# A nanobody against a HigB family toxin

The binder covers a largely helical surface of a type II toxin-antitoxin HigB family toxin from Pasteurellaceae, where a hydrophobic patch lies between acidic side chains and beside a short loop. All structures and outcomes here are computed predictions, and none has been confirmed by experiment.

Target: MIILGKNKLYAYVKKHPNAKSSIEDWIAIMETVQFKKPQDIKDCFRSVDFLAKNHCIFNISGNNHRLFVKVVYVAGNMIVRWIGTHSEYDKVDFNKLIDKGESNETIN

Starting nanobody: QVKLQESGGGLVQPGESLTLSCAVSVRISISMLLGWYRQAPGKQREMVASIIGERFTNYLDSVKGRFTVSRDNTKNTVKLQMNSLKPEDTAIYYCNAEKRSLYSSDDYWGQGTQVTVSS

Folding the sequences together gives this model.
């Protein structure tokens, strides 16, 4: 897969060094594997939450960090939308972010 | 340096089973691409099976349904269960590990183990 928005991951690692190895592992898997369907992601990762419109949330370093992405299977893209701590994750309405991103082409 | 050591090869009859094992000298990570390759005399080395992540596997079409790759991260081992063996499975089987990083890709090979299926 090609990772879009990879700079969000590097910025997060600078603020949260304890996420570095897990984020590097996630990047390595994404750059090694071509995911064709949601089951392929489930086969790589023990737990992943699947949301509407091919969005999913990865658990990074167990439950300490959350990674929100859009998967474009046809193009082979992983679009990083958001990353944060577990406490930040509890405050976000991801369904609203999905609806907003789809109408405006970006989550910004 | 990563070292790989294969075991479990041998001579068997058609239809029998073998289990190959590969001891890995370092802790296996989820991001390592682990695999089994084989080379018969006069042929190119071919990927037989691979595993990455928890259980994301790929197989050579001719071994699908007969071979199963697995990993045990607590024992630092990769296994290949080979069922319903055929004479065309006769080859040297190699364990392989690949680790991608931001700046490099490291690639490691075992010395191989012979599997012979009598005709």
């Amino acid at each position: 897969m090609i990772i879009l928005g990879k700079n969000k991951l590097y910025a997060y690692v600078k603020k949260h060094p304890n996420a570095k190895s897990s984020i590097e592992d996630w990047i390595a898997i994404m750059e090694t594997v071509q995911f064709k369907k949601p089951q392929d992601i489930k086969d790589c990762f023990r737990s992943v939450d699947f949301l509407a419109k091919n969005h999913c949330i990865f658990n990074i370093s167990g439950n300490n960090h959350r990674l929100f992405v859009k998967v474009v299977y046809v193009a082979g893209n992983m679009i990083v939308r958001w990353i944060g701590t577990h406490s930040e994750y509890d405050k976000v309405d991801f369904n609203k972010l999905i609806d907003k991103g789809e109408s405006n082409e970006t989550i910004n | 340096q990563v070292k790989l050591q294969e075991s479990g090869g041998g001579l068997v009859q058609p239809g029998e089973s073998l289990t190959l094992s590969c001891a890995v000298s370092v802790r296996i990570s989820i991001s390592m691409l682990l695999g089994w390759y084989r080379q018969a005399p006069g042929k190119q080395r071919e990927m037989v099976a691979s595993i990455i992540g928890e259980r994301f596997t790929n197989y050579l079409d001719s071994v699908k349904g007969r071979f199963t790759v697995s990993r045990d991260n607590t024992k630092n081992t990769v296994k290949l269960q080979m069922n319903s063996l055929k004479p065309e499975d006769t080859a040297i089987y190699y364990c392989n590990a690949e680790k991608r990083s931001l700046y490099s890709s490291d690639d490691y090979w075992g010395q191989g183990t012979q599997v012979t299926v009598s005709s």

Numbering runs sequentially along each chain, without an antibody scheme. Initially, binder Ile30 and Ser31 in CDR1 meet target Ile29 and Asp25, respectively. In CDR2, binder Ile52 covers target Ile29, Thr32 and Val33, while binder residues 54 to 56 form backbone hydrogen bonds with target Asp43 and Cys44. Each candidate is made from, and compared with, the best design so far.

## CDR1 and CDR2 at the hydrophobic patch

With I30F, L33F, F56Y and R100Y, predicted binding is much weaker than at the start, and the nanobody cannot be placed reliably. Larger rings at binder positions 30 and 33 may crowd target Ile29 and Thr32, though no single replacement can be blamed.

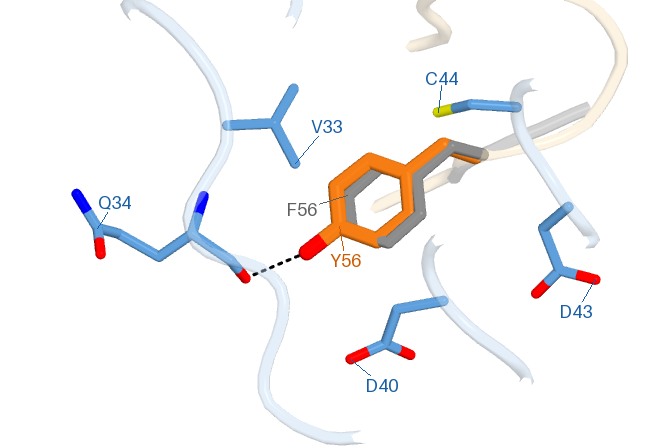
F56Y near target Val33, Asp40, Asp43 and Cys44, with the old side chain gray, the new one orange and target residues blue. These views use one predicted model apiece and draw its polar contacts as dashes; the text goes by what most predictions agree on, which may be fewer bonds.

The candidate carrying I30T, G53A, K99R and R100L scores far below the start, again without a dependable pose. Threonine offers target Ile29 less hydrophobic surface, and alanine may not fit where binder Gly53 skims target Asp43 and Cys44.

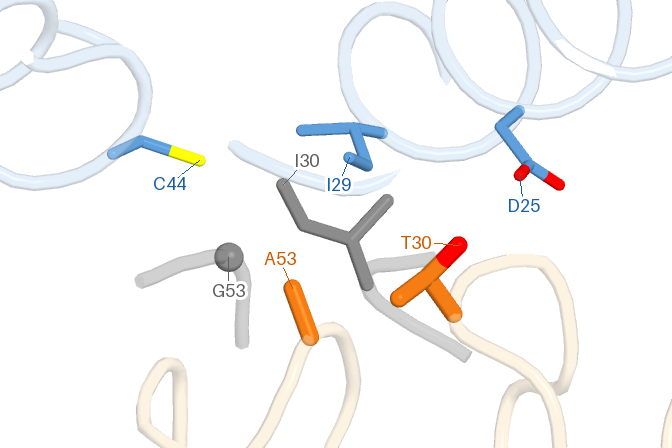
I30T and G53A beside target Asp25, Ile29 and Cys44.

Combining E54I, F56Y, Y103L and D106S is predicted to strengthen binding, and all four carry forward. Binder Ile54 keeps glutamate's contacts with target Cys44, Phe45 and Arg46 and adds a backbone hydrogen bond to Asp43, perhaps seating the loop more snugly. Binder Tyr56 retains phenylalanine's contacts, and positions 103 and 106 stay off the target. Elsewhere, binder Leu102 gains contact with target Ile27.

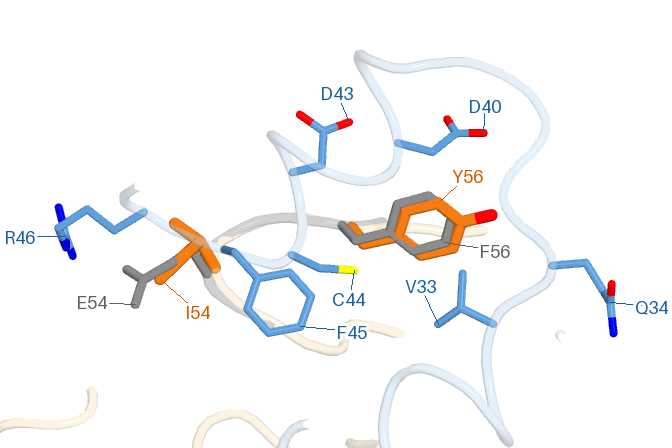
F56Y and E54I with target Val33, Asp40 and Asp43 through Arg46.

## The CDR3 tip and the target's acidic residues

S101T, L102E and D107E leave computed binding about level, so they are not kept. Binder position 102 gives up leucine's contacts with target Glu24 and Ile27 for glutamate's hydrogen bond to target Tyr10, possibly an even trade. The other two positions make no lasting contact.

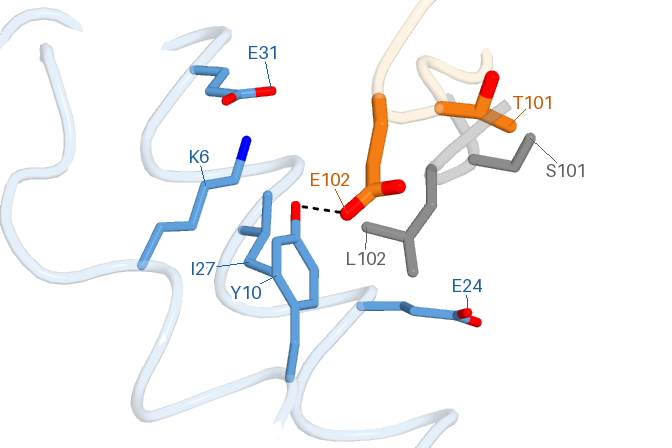
L102E and S101T near target Tyr10, Glu24 and Ile27.

After I54V, R55G, K99E and L102E, the modelled interaction gets much weaker, with no trustworthy placement. Glycine cannot supply binder Arg55's salt bridge to target Asp43, and the added glutamates may be unwelcome near an acidic surface.

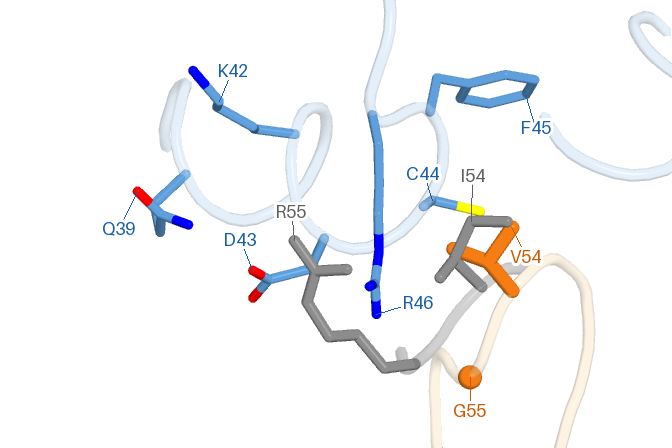
I54V and R55G alongside target Asp43 through Arg46.

S31Y, R55E, R100D and L102I send computed binding sharply down and leave the pose uncertain. Two binder arginines become acids near target Asp43 and Glu31, which suggests repulsion. Tyrosine may also be too large where binder Ser31 hydrogen-bonds to target Asp25.

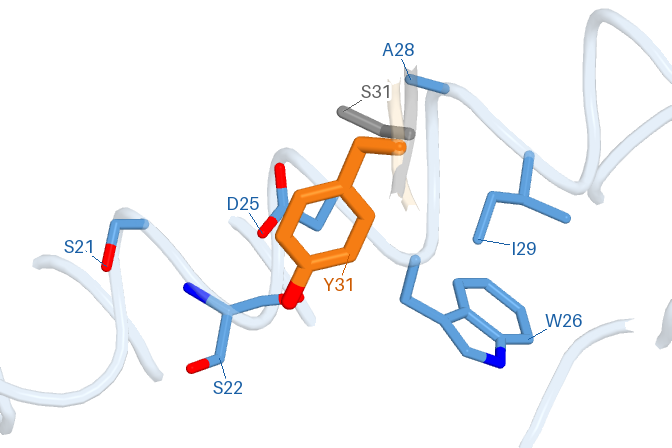
S31Y laid onto the earlier design's pose, near target Asp25, Ala28 and Ile29.

For S29G, G53V and L102N, predicted binding is far weaker, and no reliable complex emerges. A branched valine at binder position 53 could disturb the neighbouring backbone pairing, while asparagine is a less natural partner than leucine for target Ile27.

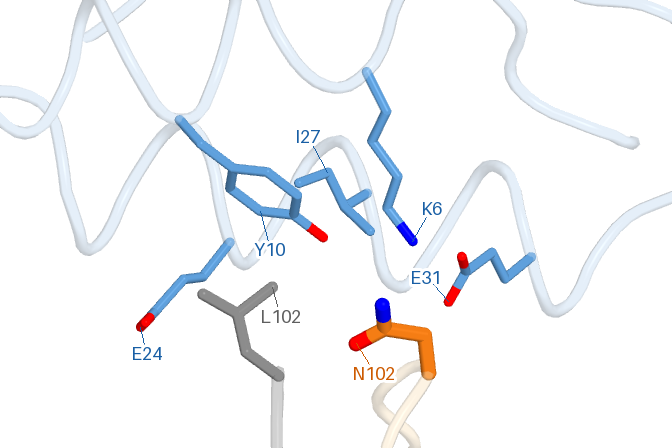
L102N laid onto the earlier design's pose, near target Tyr10, Glu24 and Ile27.

The candidate with E98Q, L102E and S105V scores above the best design so far and takes its place. Binder Glu102 hydrogen-bonds to target Tyr10, and the unchanged binder Arg100 gains a hydrogen bond to target Thr32. Since L102E also appears in a neutral candidate, binder Gln98 and Val105 may help by shaping CDR3, although neither has a steady target contact.

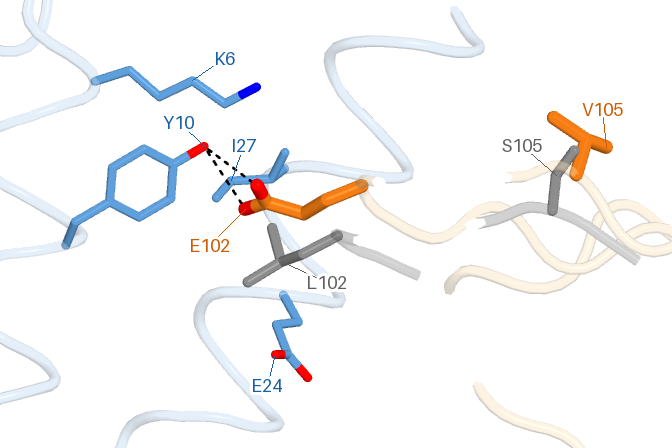
L102E and S105V with target Lys6, Tyr10, Glu24 and Ile27.

R55G, S101T, E102R and D107E together are predicted to weaken binding. Binder Gly55 keeps its backbone bond to target Asp43 but loses the salt bridge and packing, and binder Ile54 loses its own bond to that aspartate. Binder Arg102 rests against target Tyr10 without glutamate's hydrogen bond. Either site could account for the decline.

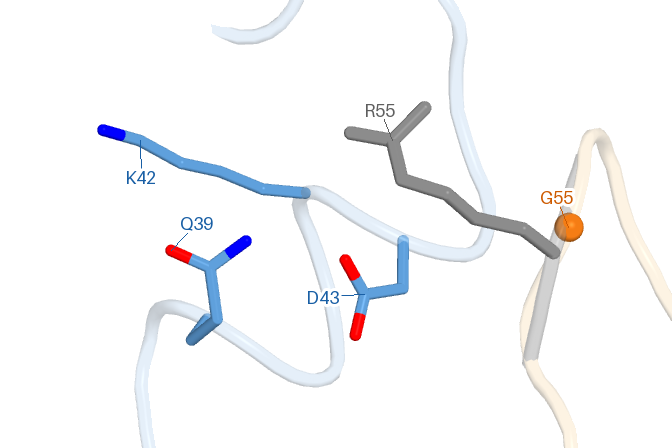
R55G beside target Gln39, Lys42 and Asp43.

## The CDR2 backbone and the helix beneath CDR1

With S31F, G53N, I54F and R100A, computed binding goes down steeply, and the nanobody has no settled position. The side chains that hydrogen-bond to target Asp25 and Thr32 are both gone, and added bulk in CDR1 and CDR2 may prevent a close approach.

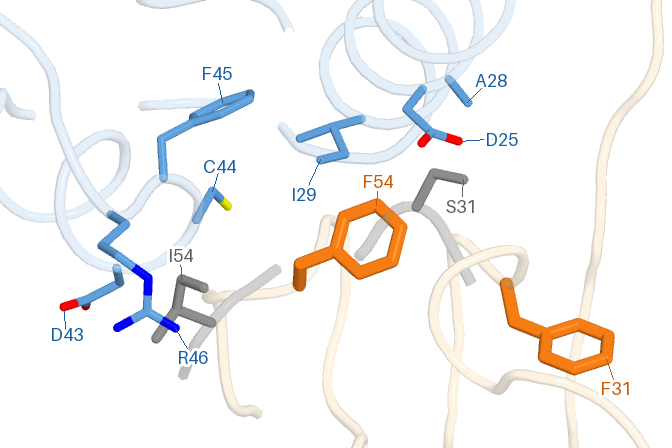
I54F and S31F laid onto the earlier design's pose, near target Asp25, Ile29, Cys44 and Phe45.

Introducing I30E, I52Q and Y56R makes the modelled interaction far weaker. The pose is too uncertain to read, but all three replacements put polar or charged groups where the binder covers target Ile29, Val33 and Phe45. Burying such groups is probably costly.

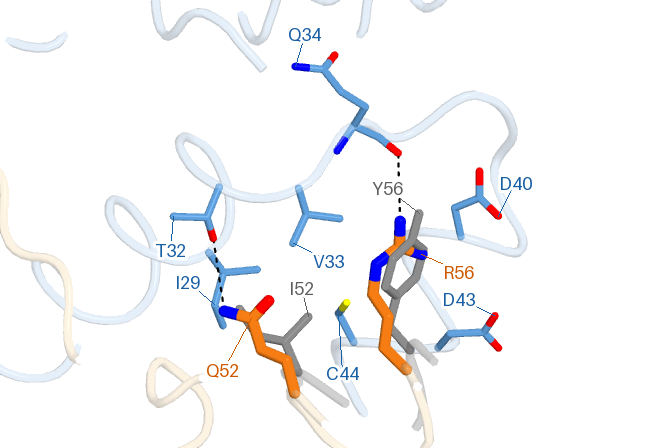
Y56R and I52Q with target Ile29, Thr32, Val33 and Asp43.

S29R, Y56N and E102F leave predicted binding essentially unchanged and are not adopted. Binder Arg29 forms a salt bridge with target Asp25, and binder Phe102 spreads across target Tyr10, Lys20, Glu24 and Ile27. Binder Asn56 loses the ring's contact with target Val33 but hydrogen-bonds to the backbone of target Asp40. Gains and losses may cancel.

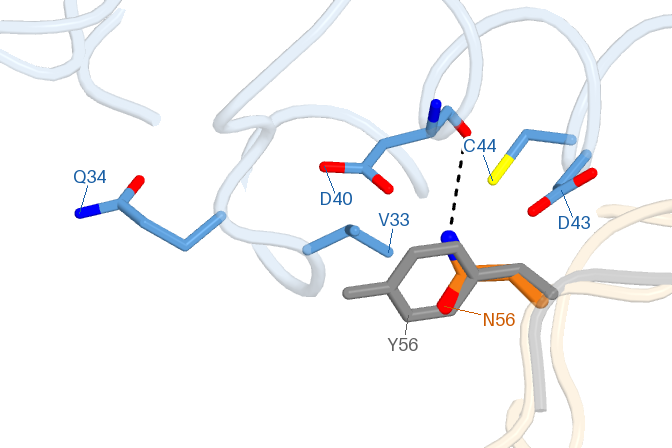
Y56N among target Val33, Asp40, Asp43 and Cys44.

The combination S29G, I54E, Y56L and Q98Y scores far below the best design so far. Binder Glu54 lacks isoleucine's contact with target Phe45 and its backbone bond to Asp43, while binder Leu56 touches target Phe35 instead of Val33. Binder Tyr98 reaches target Thr32, perhaps displacing binder Arg100, whose hydrogen bond there disappears. Binder Ile52 also leaves target Ile29.

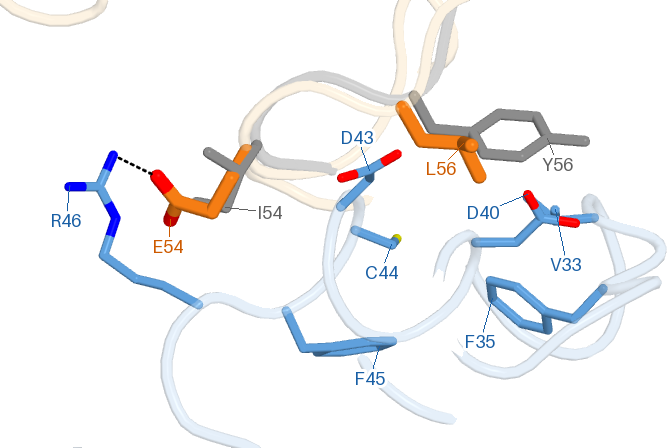
Y56L and I54E with target Val33, Phe35 and Asp43 through Arg46.

Under I54V, R55G, R100V and E102R, predicted binding is much weaker. Target Asp43 loses its salt bridge to binder position 55 and its backbone bond to position 54. Binder Val100 only grazes the helix and cannot replace arginine's hydrogen bond to target Thr32, so two loops appear to loosen together. Binder Arg102 still touches target Tyr10.

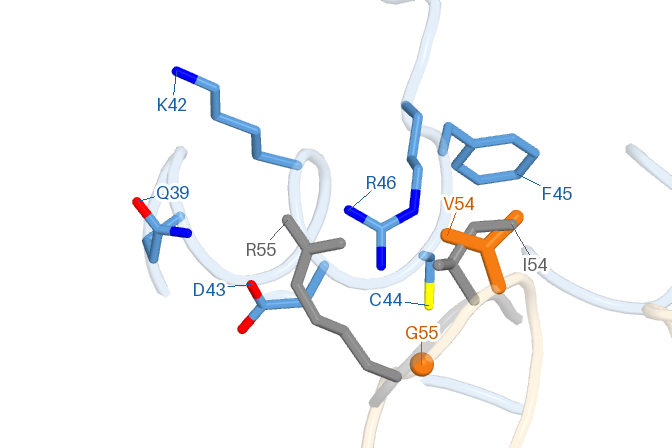
I54V and R55G near target Lys42 through Arg46.

With S29R, S31G and R55Q, computed binding goes up, making this the best design so far. Binder Arg29 lies against target Ser21 and forms a salt bridge with Asp25, plausibly making up for binder Ser31's lost hydrogen bond. Binder Gln55 holds target Asp43 through a side-chain hydrogen bond, suggesting that a charge is optional there. Binder Ile52 loses contact with target Val33.

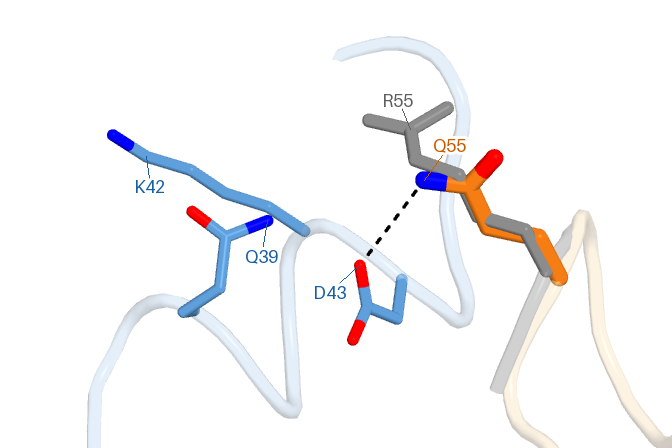
R55Q next to target Gln39, Lys42 and Asp43.

## Around target Cys44, Phe45 and Arg46

G53W, I54W and E102V are predicted to weaken binding greatly. Binder Trp53 occupies target Ile29 and Phe45, which binder Ile30 vacates. Binder Trp54 has no stable contact, and Gln55 loses its backbone bond to target Asp43. New CDR3 contacts, including binder Val102's backbone bonds to target Tyr10 and Glu24, apparently cannot compensate for this rearrangement.

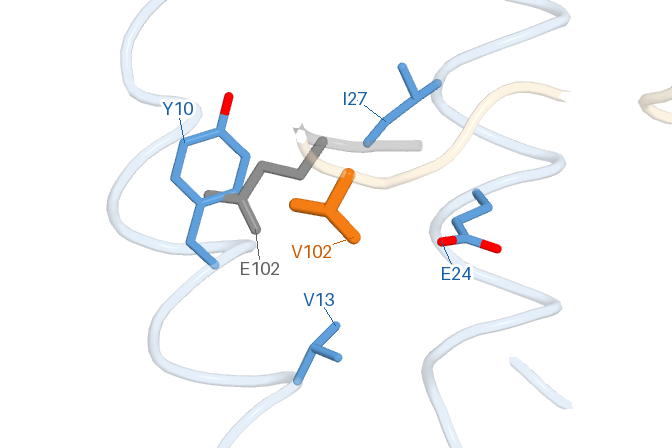
E102V near target Tyr10, Glu24 and Ile27, with the old binder laid onto the new pose.

Following R29Y, I30Y, I54E and E102K, the modelled interaction gets weaker. Binder Tyr29 touches target Asp25 without a salt bridge, and neither binder Tyr30 nor Glu54 keeps contact with target Phe45. Binder Lys102 only brushes target Tyr10, and binder Gln55 loses its side-chain bond to target Asp43. The cost seems widely shared.

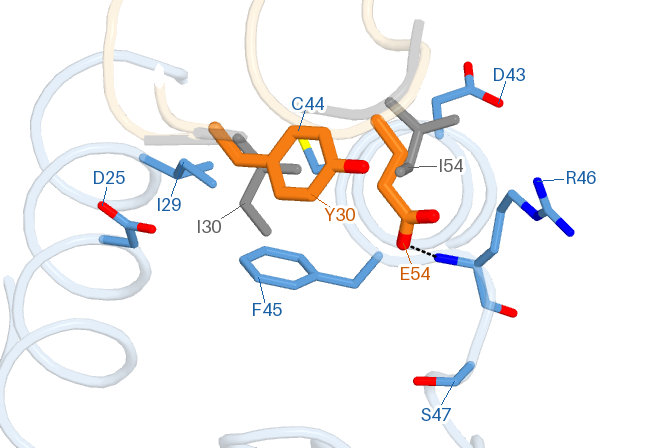
I54E and I30Y with target Asp25, Ile29, Phe45 and Arg46.

I54E, Q55R and Y56F, which restore the starting CDR2, score about level with the best design so far and are not kept. Here binder Glu54 retains contact with target Phe45 and forms a salt bridge with Arg46, perhaps offsetting its lost backbone bond to Asp43. Binder Arg55 regains its salt bridge, and Phe56 matches tyrosine's contacts.

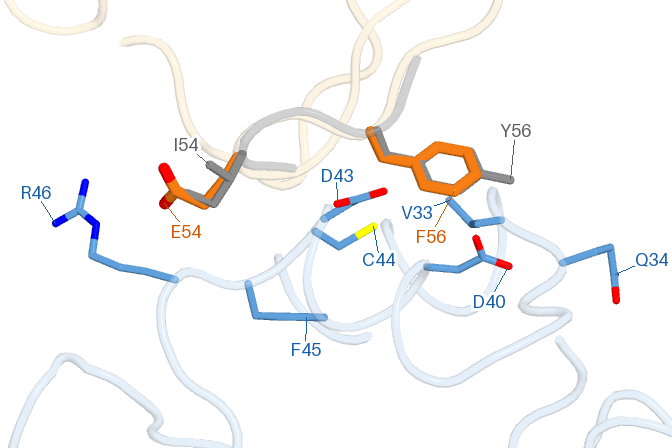
Y56F and I54E beside target Val33, Asp40 and Asp43 through Arg46.

## The whole interface

The best design overall carries S29R, S31G, E54I, R55Q, F56Y, E98Q, L102E, Y103L, S105V and D106S, and its predicted binding is far stronger than the starting nanobody's.

Final nanobody: QVKLQESGGGLVQPGESLTLSCAVSVRIRIGMLLGWYRQAPGKQREMVASIIGIQYTNYLDSVKGRFTVSRDNTKNTVKLQMNSLKPEDTAIYYCNAQKRSELSVSDYWGQGTQVTVSS

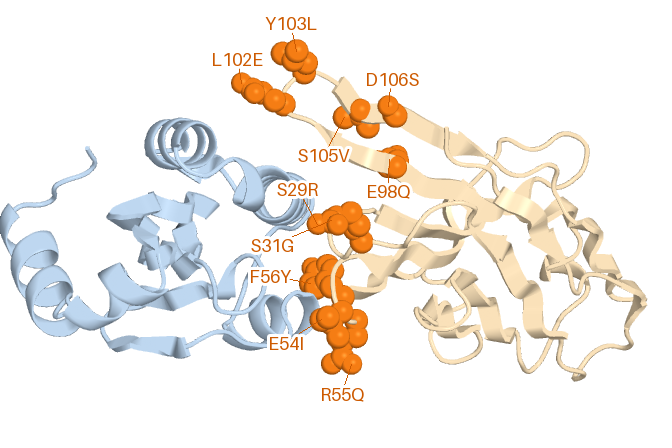
The final complex, with the target pale blue, the binder pale orange and side chains that differ from the start as orange spheres.

Because replacements come in groups, preferences at single positions are inferences. The predictions favor backbone pairing between binder residues 54 to 56 and target Asp43 and Cys44. Binder position 54 suits isoleucine, or glutamate in some settings. Position 55 suits glutamine or arginine, which both engage target Asp43, and position 56 suits tyrosine or phenylalanine, with asparagine tolerated in one combination.

Around that core, they favor isoleucines at binder positions 30 and 52 over target Ile29, a partner for target Asp25 such as binder Arg29, and binder Arg100 beside target Thr32. Binder position 102 is more permissive, accepting glutamate, leucine or phenylalanine. The binder changes to avoid, on these predictions, are anything larger than glycine at 53, aromatic rings at 30 or 31, polar groups at 30 or 52, glycine or an acid at 55, and the loss of Arg100.